# A nanobody against the helical face of a STAS domain

A phenylalanine on a target helix sat at the centre of this site, ringed by binder side chains. The target was a STAS domain-containing protein from the Cyanobacteriota/Melainabacteria group, and the binder was a nanobody.

Target sequence: MNLCLTNLKKNISLLKPVKSGNRDINCLIAQIKLLISESLDKNIILDLTEINFLDCIKVSAIIGTYHFLDLNNKKIYIIVGNKEVKDSIKTLSFDNIEIIYSRNNIALESIA

Starting nanobody: QVQLVESGGGLVQAGGSLRLSCAASGYVSSIYIMGWFRQAPGKEREGVAAMFLSLGITLYADSVKGRFTISRDKGKNTVYLQMDSLKPEDTATYYCAALARGPDGSSRIHWGQGTQVTVSS

All structures and binding changes here were computed by a structure prediction model, not measured. Numbering runs sequentially along each chain and follows no antibody scheme.

At the start, that phenylalanine, Phe68, was surrounded by binder Ile33, Phe37, Ala50, Leu99 and Ile109. In CDR2, Phe52, Ile57 and Leu59 covered the target helix from Ala61 to Tyr66, while CDR1 and CDR3 reached target Thr91, Leu92 and Phe94.

## CDR2 and the target helix

Round 1 combined I57M and L59D in CDR2 with A97F in CDR3, and the variant was predicted to bind far worse. Binder Ile57 had rested on target Ile62, and Leu59 on Ile62, Thr65 and Tyr66, while Ala97 had only grazed Phe68. No reliable pose emerged. A carboxylate on that largely nonpolar patch was a plausible cause, as was crowding by the new ring.

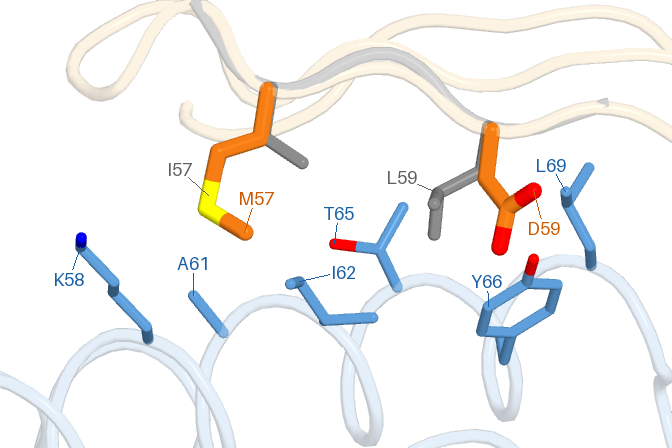
L59D and I57M overlaid on the earlier pose near target Ile62, Thr65 and Tyr66, with old side chains gray, new ones orange and target residues blue. Only one of the repeated predictions is pictured each time, with dashes for its possible hydrogen bonds; a bond that most other predictions lack is treated as absent in the text.

Round 2 tried G35P, F52D and I109M, one in each CDR. The modelled interface deteriorated sharply, and the nanobody could not be placed with confidence. Binder Phe52 had bridged target Ala61 and Leu92, a nonpolar pair ill suited to aspartate. Binder Gly35 and Ile109 had both bordered target Phe68, so those edits may also have contributed.

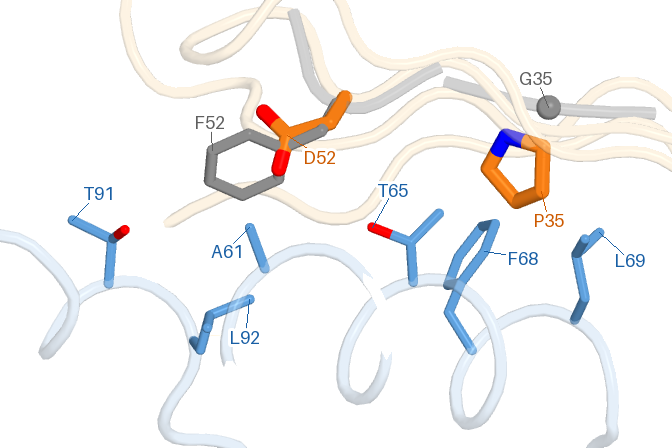
F52D and G35P overlaid on the earlier pose, near target Ala61, Phe68 and Leu92.

## CDR3 and the surroundings of target Phe68

Round 3 placed two arginines in CDR3, A98R and I109R, and the design was predicted to bind better. Binder Arg109 lay against target Phe68 as isoleucine had, position 98 still only brushed it, and binder Tyr32 lost its hydrogen bond to the target Thr91 backbone. Arginine can lay its long chain and flat charged group against an aromatic ring, but the contacts did not explain the gain. Both edits were carried forward.

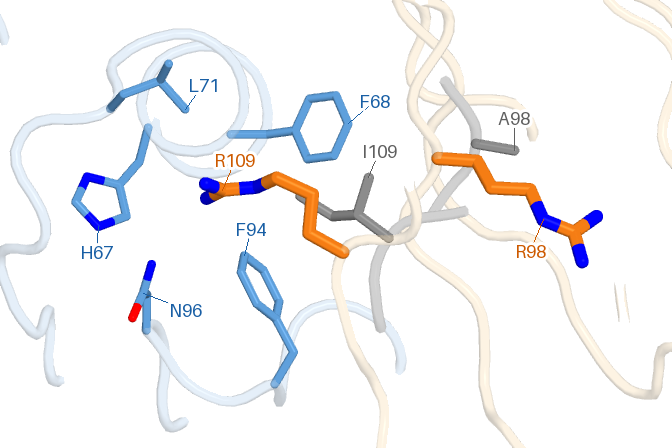
I109R and A98R with target His67, Phe68 and Leu71.

With R98A, S107T and R109T, all in CDR3, round 4 was predicted to bind worse than the best design so far. Binder Thr109 still met target Phe68. Binder Ser107 had sat against target Phe94, whereas threonine only skimmed Thr91, Ser93 and Phe94. Either that looser fit or the removal of the arginines could have been responsible.

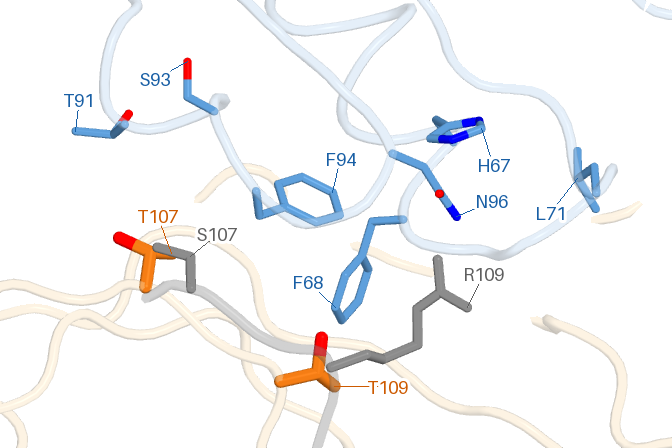
S107T and R109T with target Phe68, Ser93 and Phe94.

Round 5 joined F52L in CDR2 to the reversions R98A and R109I. Predicted binding was far worse, with no dependable pose. This variant was simply the starting design with Leu52, which suggested that leucine could not replace the broader ring across target Ala61 and Leu92.

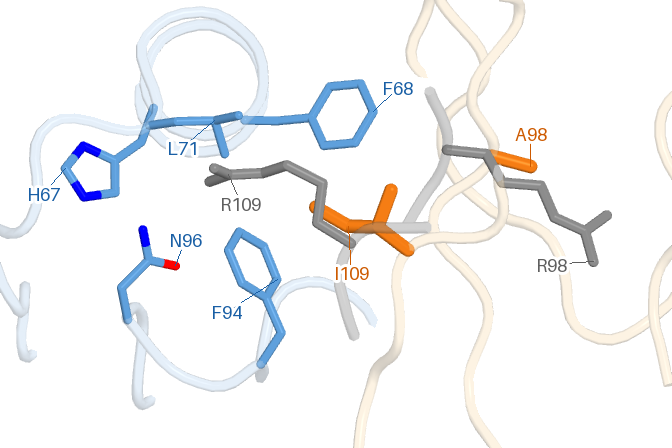
R109I and R98A with target His67, Phe68 and Phe94.

Round 6 made Y32R in CDR1, L55I in CDR2 and R109T in CDR3, and the modelled interface deteriorated greatly. Binder Tyr32 had leaned on target Thr91, Leu55 had lightly touched target Ile57 and Ala61, and Arg109 had covered Phe68. The new pose was too uncertain to separate these effects.

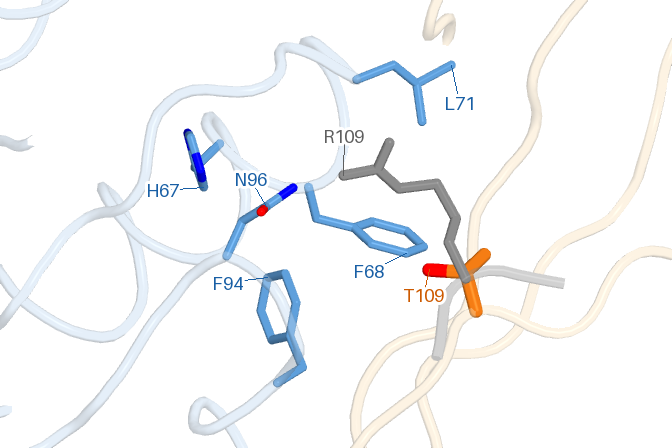
R109T with target His67, Phe68 and Leu71.

Round 7 paired G35F in CDR1 with S107G in CDR3 and was predicted to bind far worse, without a trustworthy pose. Binder Gly35 had lain at the edge of target Phe68, where an added ring may have found no room. Glycine at 107 also removed the side chain that had met target Phe94.

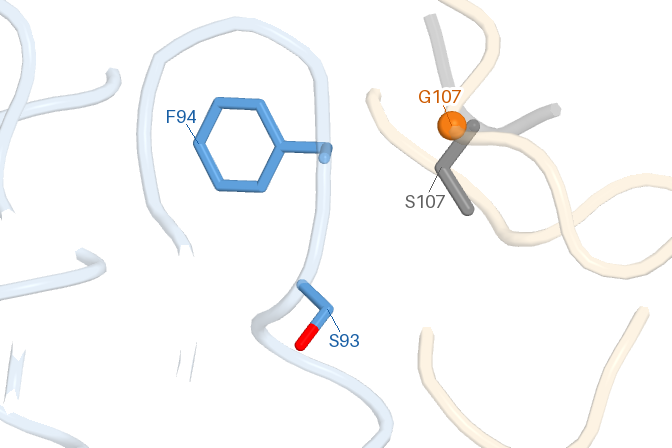
S107G overlaid on the earlier pose, near target Ser93 and Phe94.

## The surface around target Thr65

Round 8 introduced I33W in CDR1 with G102R and R108K in CDR3, and the modelled interface improved. Binder Ile33 had contacted target Thr65 and Phe68. Tryptophan kept both, extended to Gly64, Leu92 and Phe94, and hydrogen-bonded to Thr65. A helix glycine leaves a hollow that a flat indole can fill.

Elsewhere, binder Arg101 gained hydrogen bonds to the target backbone at Thr91 and Ser93, and binder Ala97 settled against Phe68. Binder Tyr32 and Leu59 let go of target Thr91 and Ile62, respectively. Positions 102 and 108 had no lasting target contact before or after, making Trp33 the likeliest contributor, though it was not tested alone. All three edits were kept.

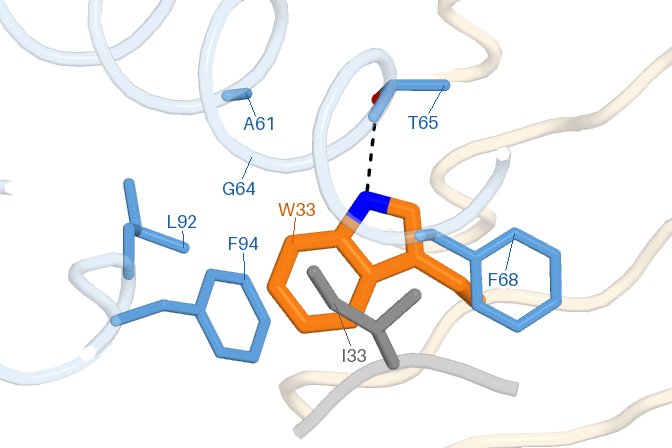
I33W with target Gly64, Thr65, Phe68, Leu92 and Phe94.

Round 9 brought S29D and Y32L in CDR1 together with L59I in CDR2, and the result was predicted to bind better. Binder Ile59 retained target Thr65 and Tyr66 and added Leu69, perhaps because its earlier branch suited the helix surface. Binder Leu32 grazed target Leu92, and Asp29 stayed out of steady contact. Packing loosened between binder Ala97 and target Phe68, and between binder Arg101 and target Phe94. The edits shared the credit, and this became the best design so far.

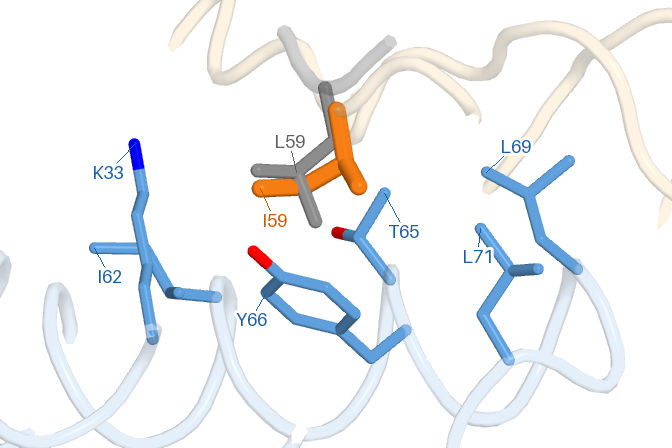
L59I with target Thr65, Tyr66 and Leu69.

Round 10 tested W33S in CDR1 with A97V and R109N in CDR3. The modelled interface deteriorated severely, leaving no credible pose. Serine could hardly cover the tryptophan's footprint, and valine added bulk beside target Phe68. By this stage binder Arg109 also hydrogen-bonded to the Phe68 backbone and formed a salt bridge with target Asp70, which a neutral asparagine could not reproduce.

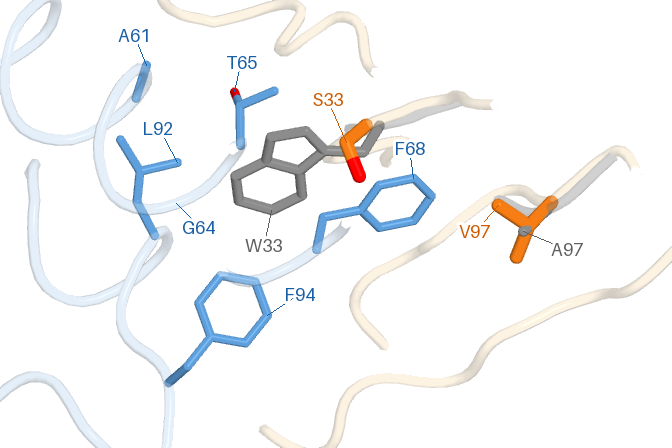
W33S and A97V overlaid on the earlier pose, near target Gly64, Thr65 and Phe68.

After M51A in CDR2 and A97P in CDR3 in round 11, predicted binding was essentially unchanged. Both positions remained marginal, 51 beside target Thr65 and 97 beside target Phe68. Binder Arg101 gained a hydrogen bond to the target Lys90 backbone and contact with Phe94, and binder Gly105 bonded backbone to backbone with target Asp95. Binder Arg109, however, lost its Phe68 packing and its salt bridge. These shifts may have cancelled, and the edits were not kept.

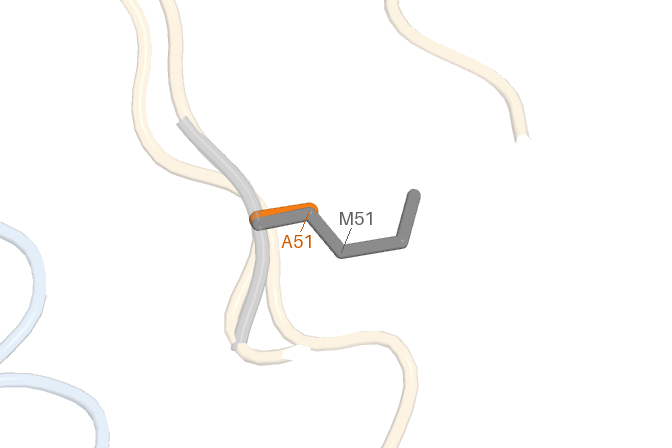
M51A, with no target residue close enough to be drawn.

## The target's loops and the adjoining helix

Round 12 combined G35F in CDR1 with R101L in CDR3 and was predicted to bind far worse. No reliable pose was found. Binder Arg101 had lain against target Thr91 and hydrogen-bonded to its backbone, a bond that leucine's side chain cannot make. As in round 7, a ring at 35 may also have crowded target Phe68.

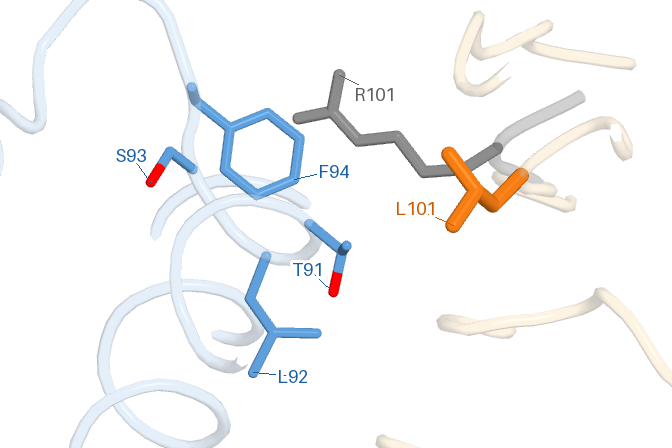
R101L overlaid on the earlier pose, near target Thr91, Ser93 and Phe94.

In round 13, W33R in CDR1 came with A97V and R109K in CDR3, and the modelled interface deteriorated sharply. Binder Arg33 kept most of the tryptophan's contacts, losing target Leu92 but bonding to the Ala61 backbone. Binder Lys109 preserved the arginine's interactions, while Val97 pressed on target Phe68 and framework Phe37 reached target Asp70. The contacts alone did not explain so large a drop. One possibility was the cost of burying a charge at 33 among mostly nonpolar neighbours.

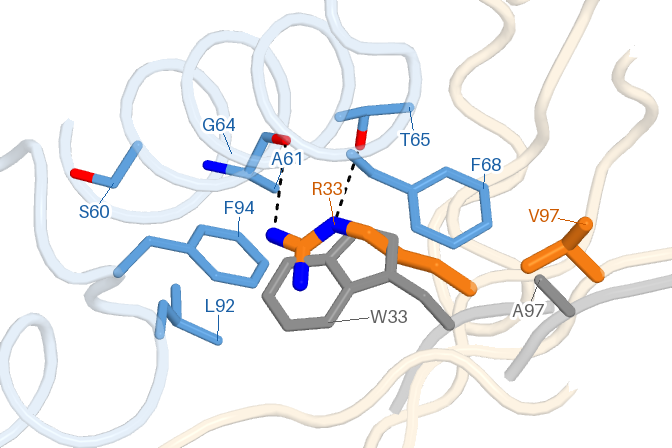
W33R and A97V with target Ala61, Thr65, Phe68 and Leu92.

Round 14 spread W33Y, I57L and R98P across the three CDRs. The variant was predicted to bind far worse, and its placement was uncertain. Tyrosine offered less surface than tryptophan, and leucine reshaped a side chain that had rested on target Lys58 and Ile62. Binder Arg98 had scarcely met the target, but proline there could have distorted the base of CDR3.

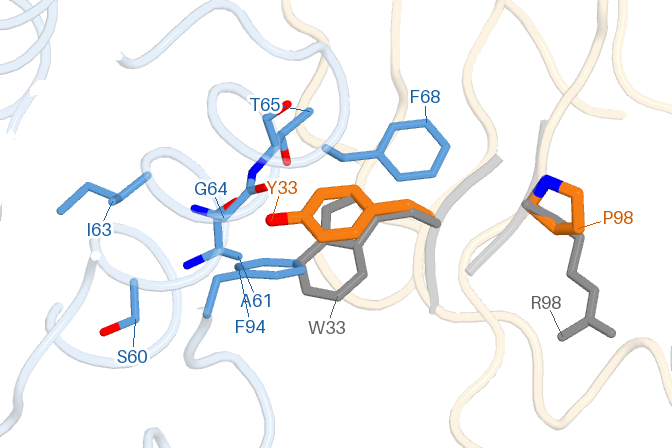
W33Y and R98P overlaid on the earlier pose, near target Gly64, Thr65 and Phe68.

Round 15 also edited each CDR, with L32P, I57M and R101Q, and predicted binding fell steeply. Binder Met57 still lay on target Lys58 and Ile62, but Pro32 lost the light touch on Leu92, and Gln101 no longer held Thr91. Binder Arg109 exchanged its salt bridge for a hydrogen bond to the target His67 backbone. Weaker polar anchoring at both edges of the site was a reasonable reading.

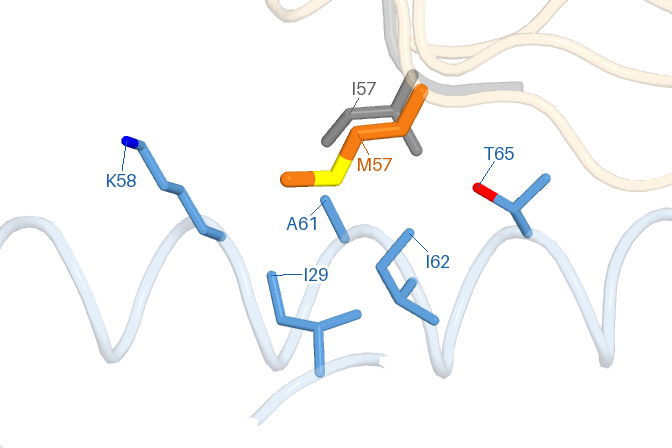
I57M with target Lys58, Ala61 and Ile62.

Round 16 restored three starting residues through I59L, R98A and R109I. The modelled interface deteriorated greatly, with no convincing pose even though Trp33 remained. Leucine at 59 had been tolerated in round 8, so suspicion fell mainly on CDR3, where isoleucine could not supply the arginine's polar bonds to target Phe68 and Asp70.

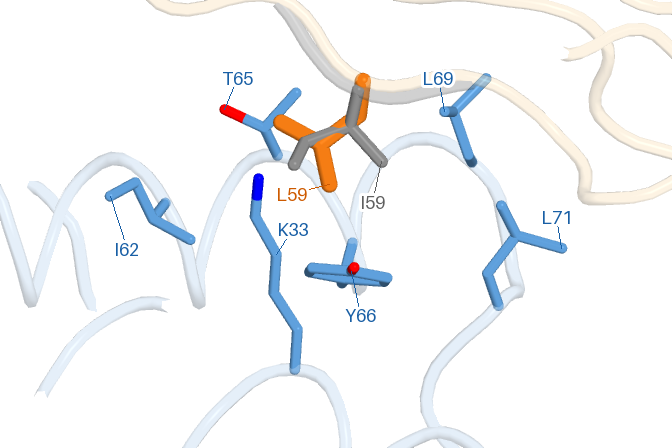
I59L overlaid on the earlier pose, near target Thr65, Tyr66 and Leu69.

Round 17 tried G35T, I59V and R109Y, one per CDR, and was predicted to bind far worse. The pose was unreliable. Threonine added bulk beside target Phe68, valine shortened the side chain spanning target Thr65, Tyr66 and Leu69, and tyrosine removed the charge facing target Asp70. Any of these could have mattered.

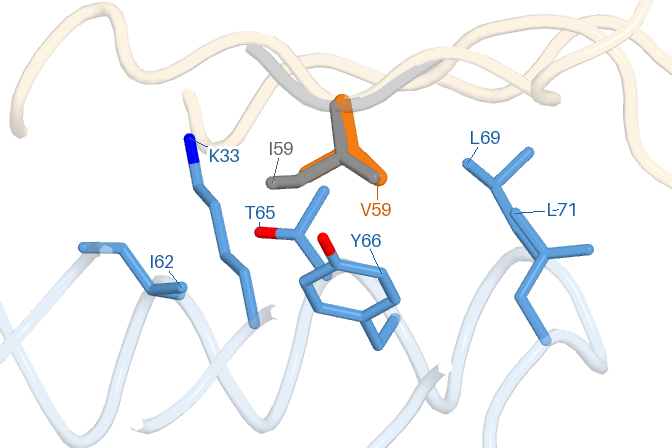
I59V overlaid on the earlier pose, near target Thr65, Tyr66 and Leu69.

## The whole interface

The best design overall came from round 9 and carried S29D, Y32L, I33W, L59I, A98R, G102R, R108K and I109R. It was predicted to bind far better than the start, with a confidently modelled interface.

Final nanobody: QVQLVESGGGLVQAGGSLRLSCAASGYVDSILWMGWFRQAPGKEREGVAAMFLSLGITIYADSVKGRFTISRDKGKNTVYLQMDSLKPEDTATYYCARLARRPDGSSKRHWGQGTQVTVSS

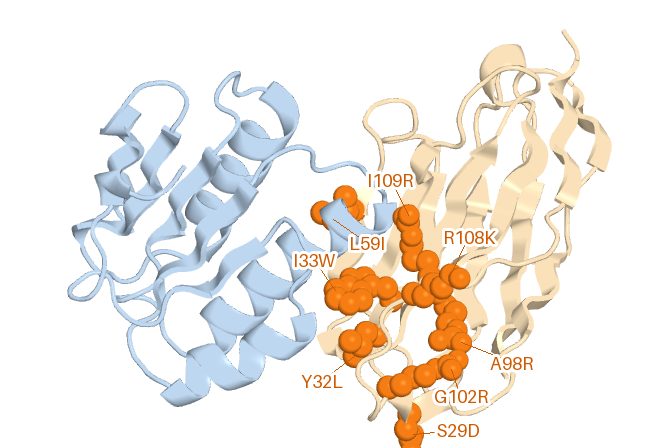
The final complex, with the target pale blue, the binder pale orange and side chains that differ from the start as orange spheres.

The predictions favored a nonpolar core around target Phe68 and its helix. Tryptophan at binder position 33 spanned target Gly64, Thr65, Phe68, Leu92 and Phe94, while binder Phe37, Ala50 and Leu99 enclosed the central ring. In CDR2, the preferred set was phenylalanine at 52 and isoleucine at 57 and 59. At the rim, the predictions favored long, positively charged hydrogen-bond donors: binder Arg101 for the target Thr91 backbone, and binder Arg109 for target Asp70 and the Phe68 backbone.

They disfavored variants with aspartate at binder position 52 or 59, leucine at 52, a smaller or charged replacement for Trp33, a larger residue in place of Gly35, or the loss of either rim arginine. Because edits came in groups, most of these preferences remained inferences about individual positions.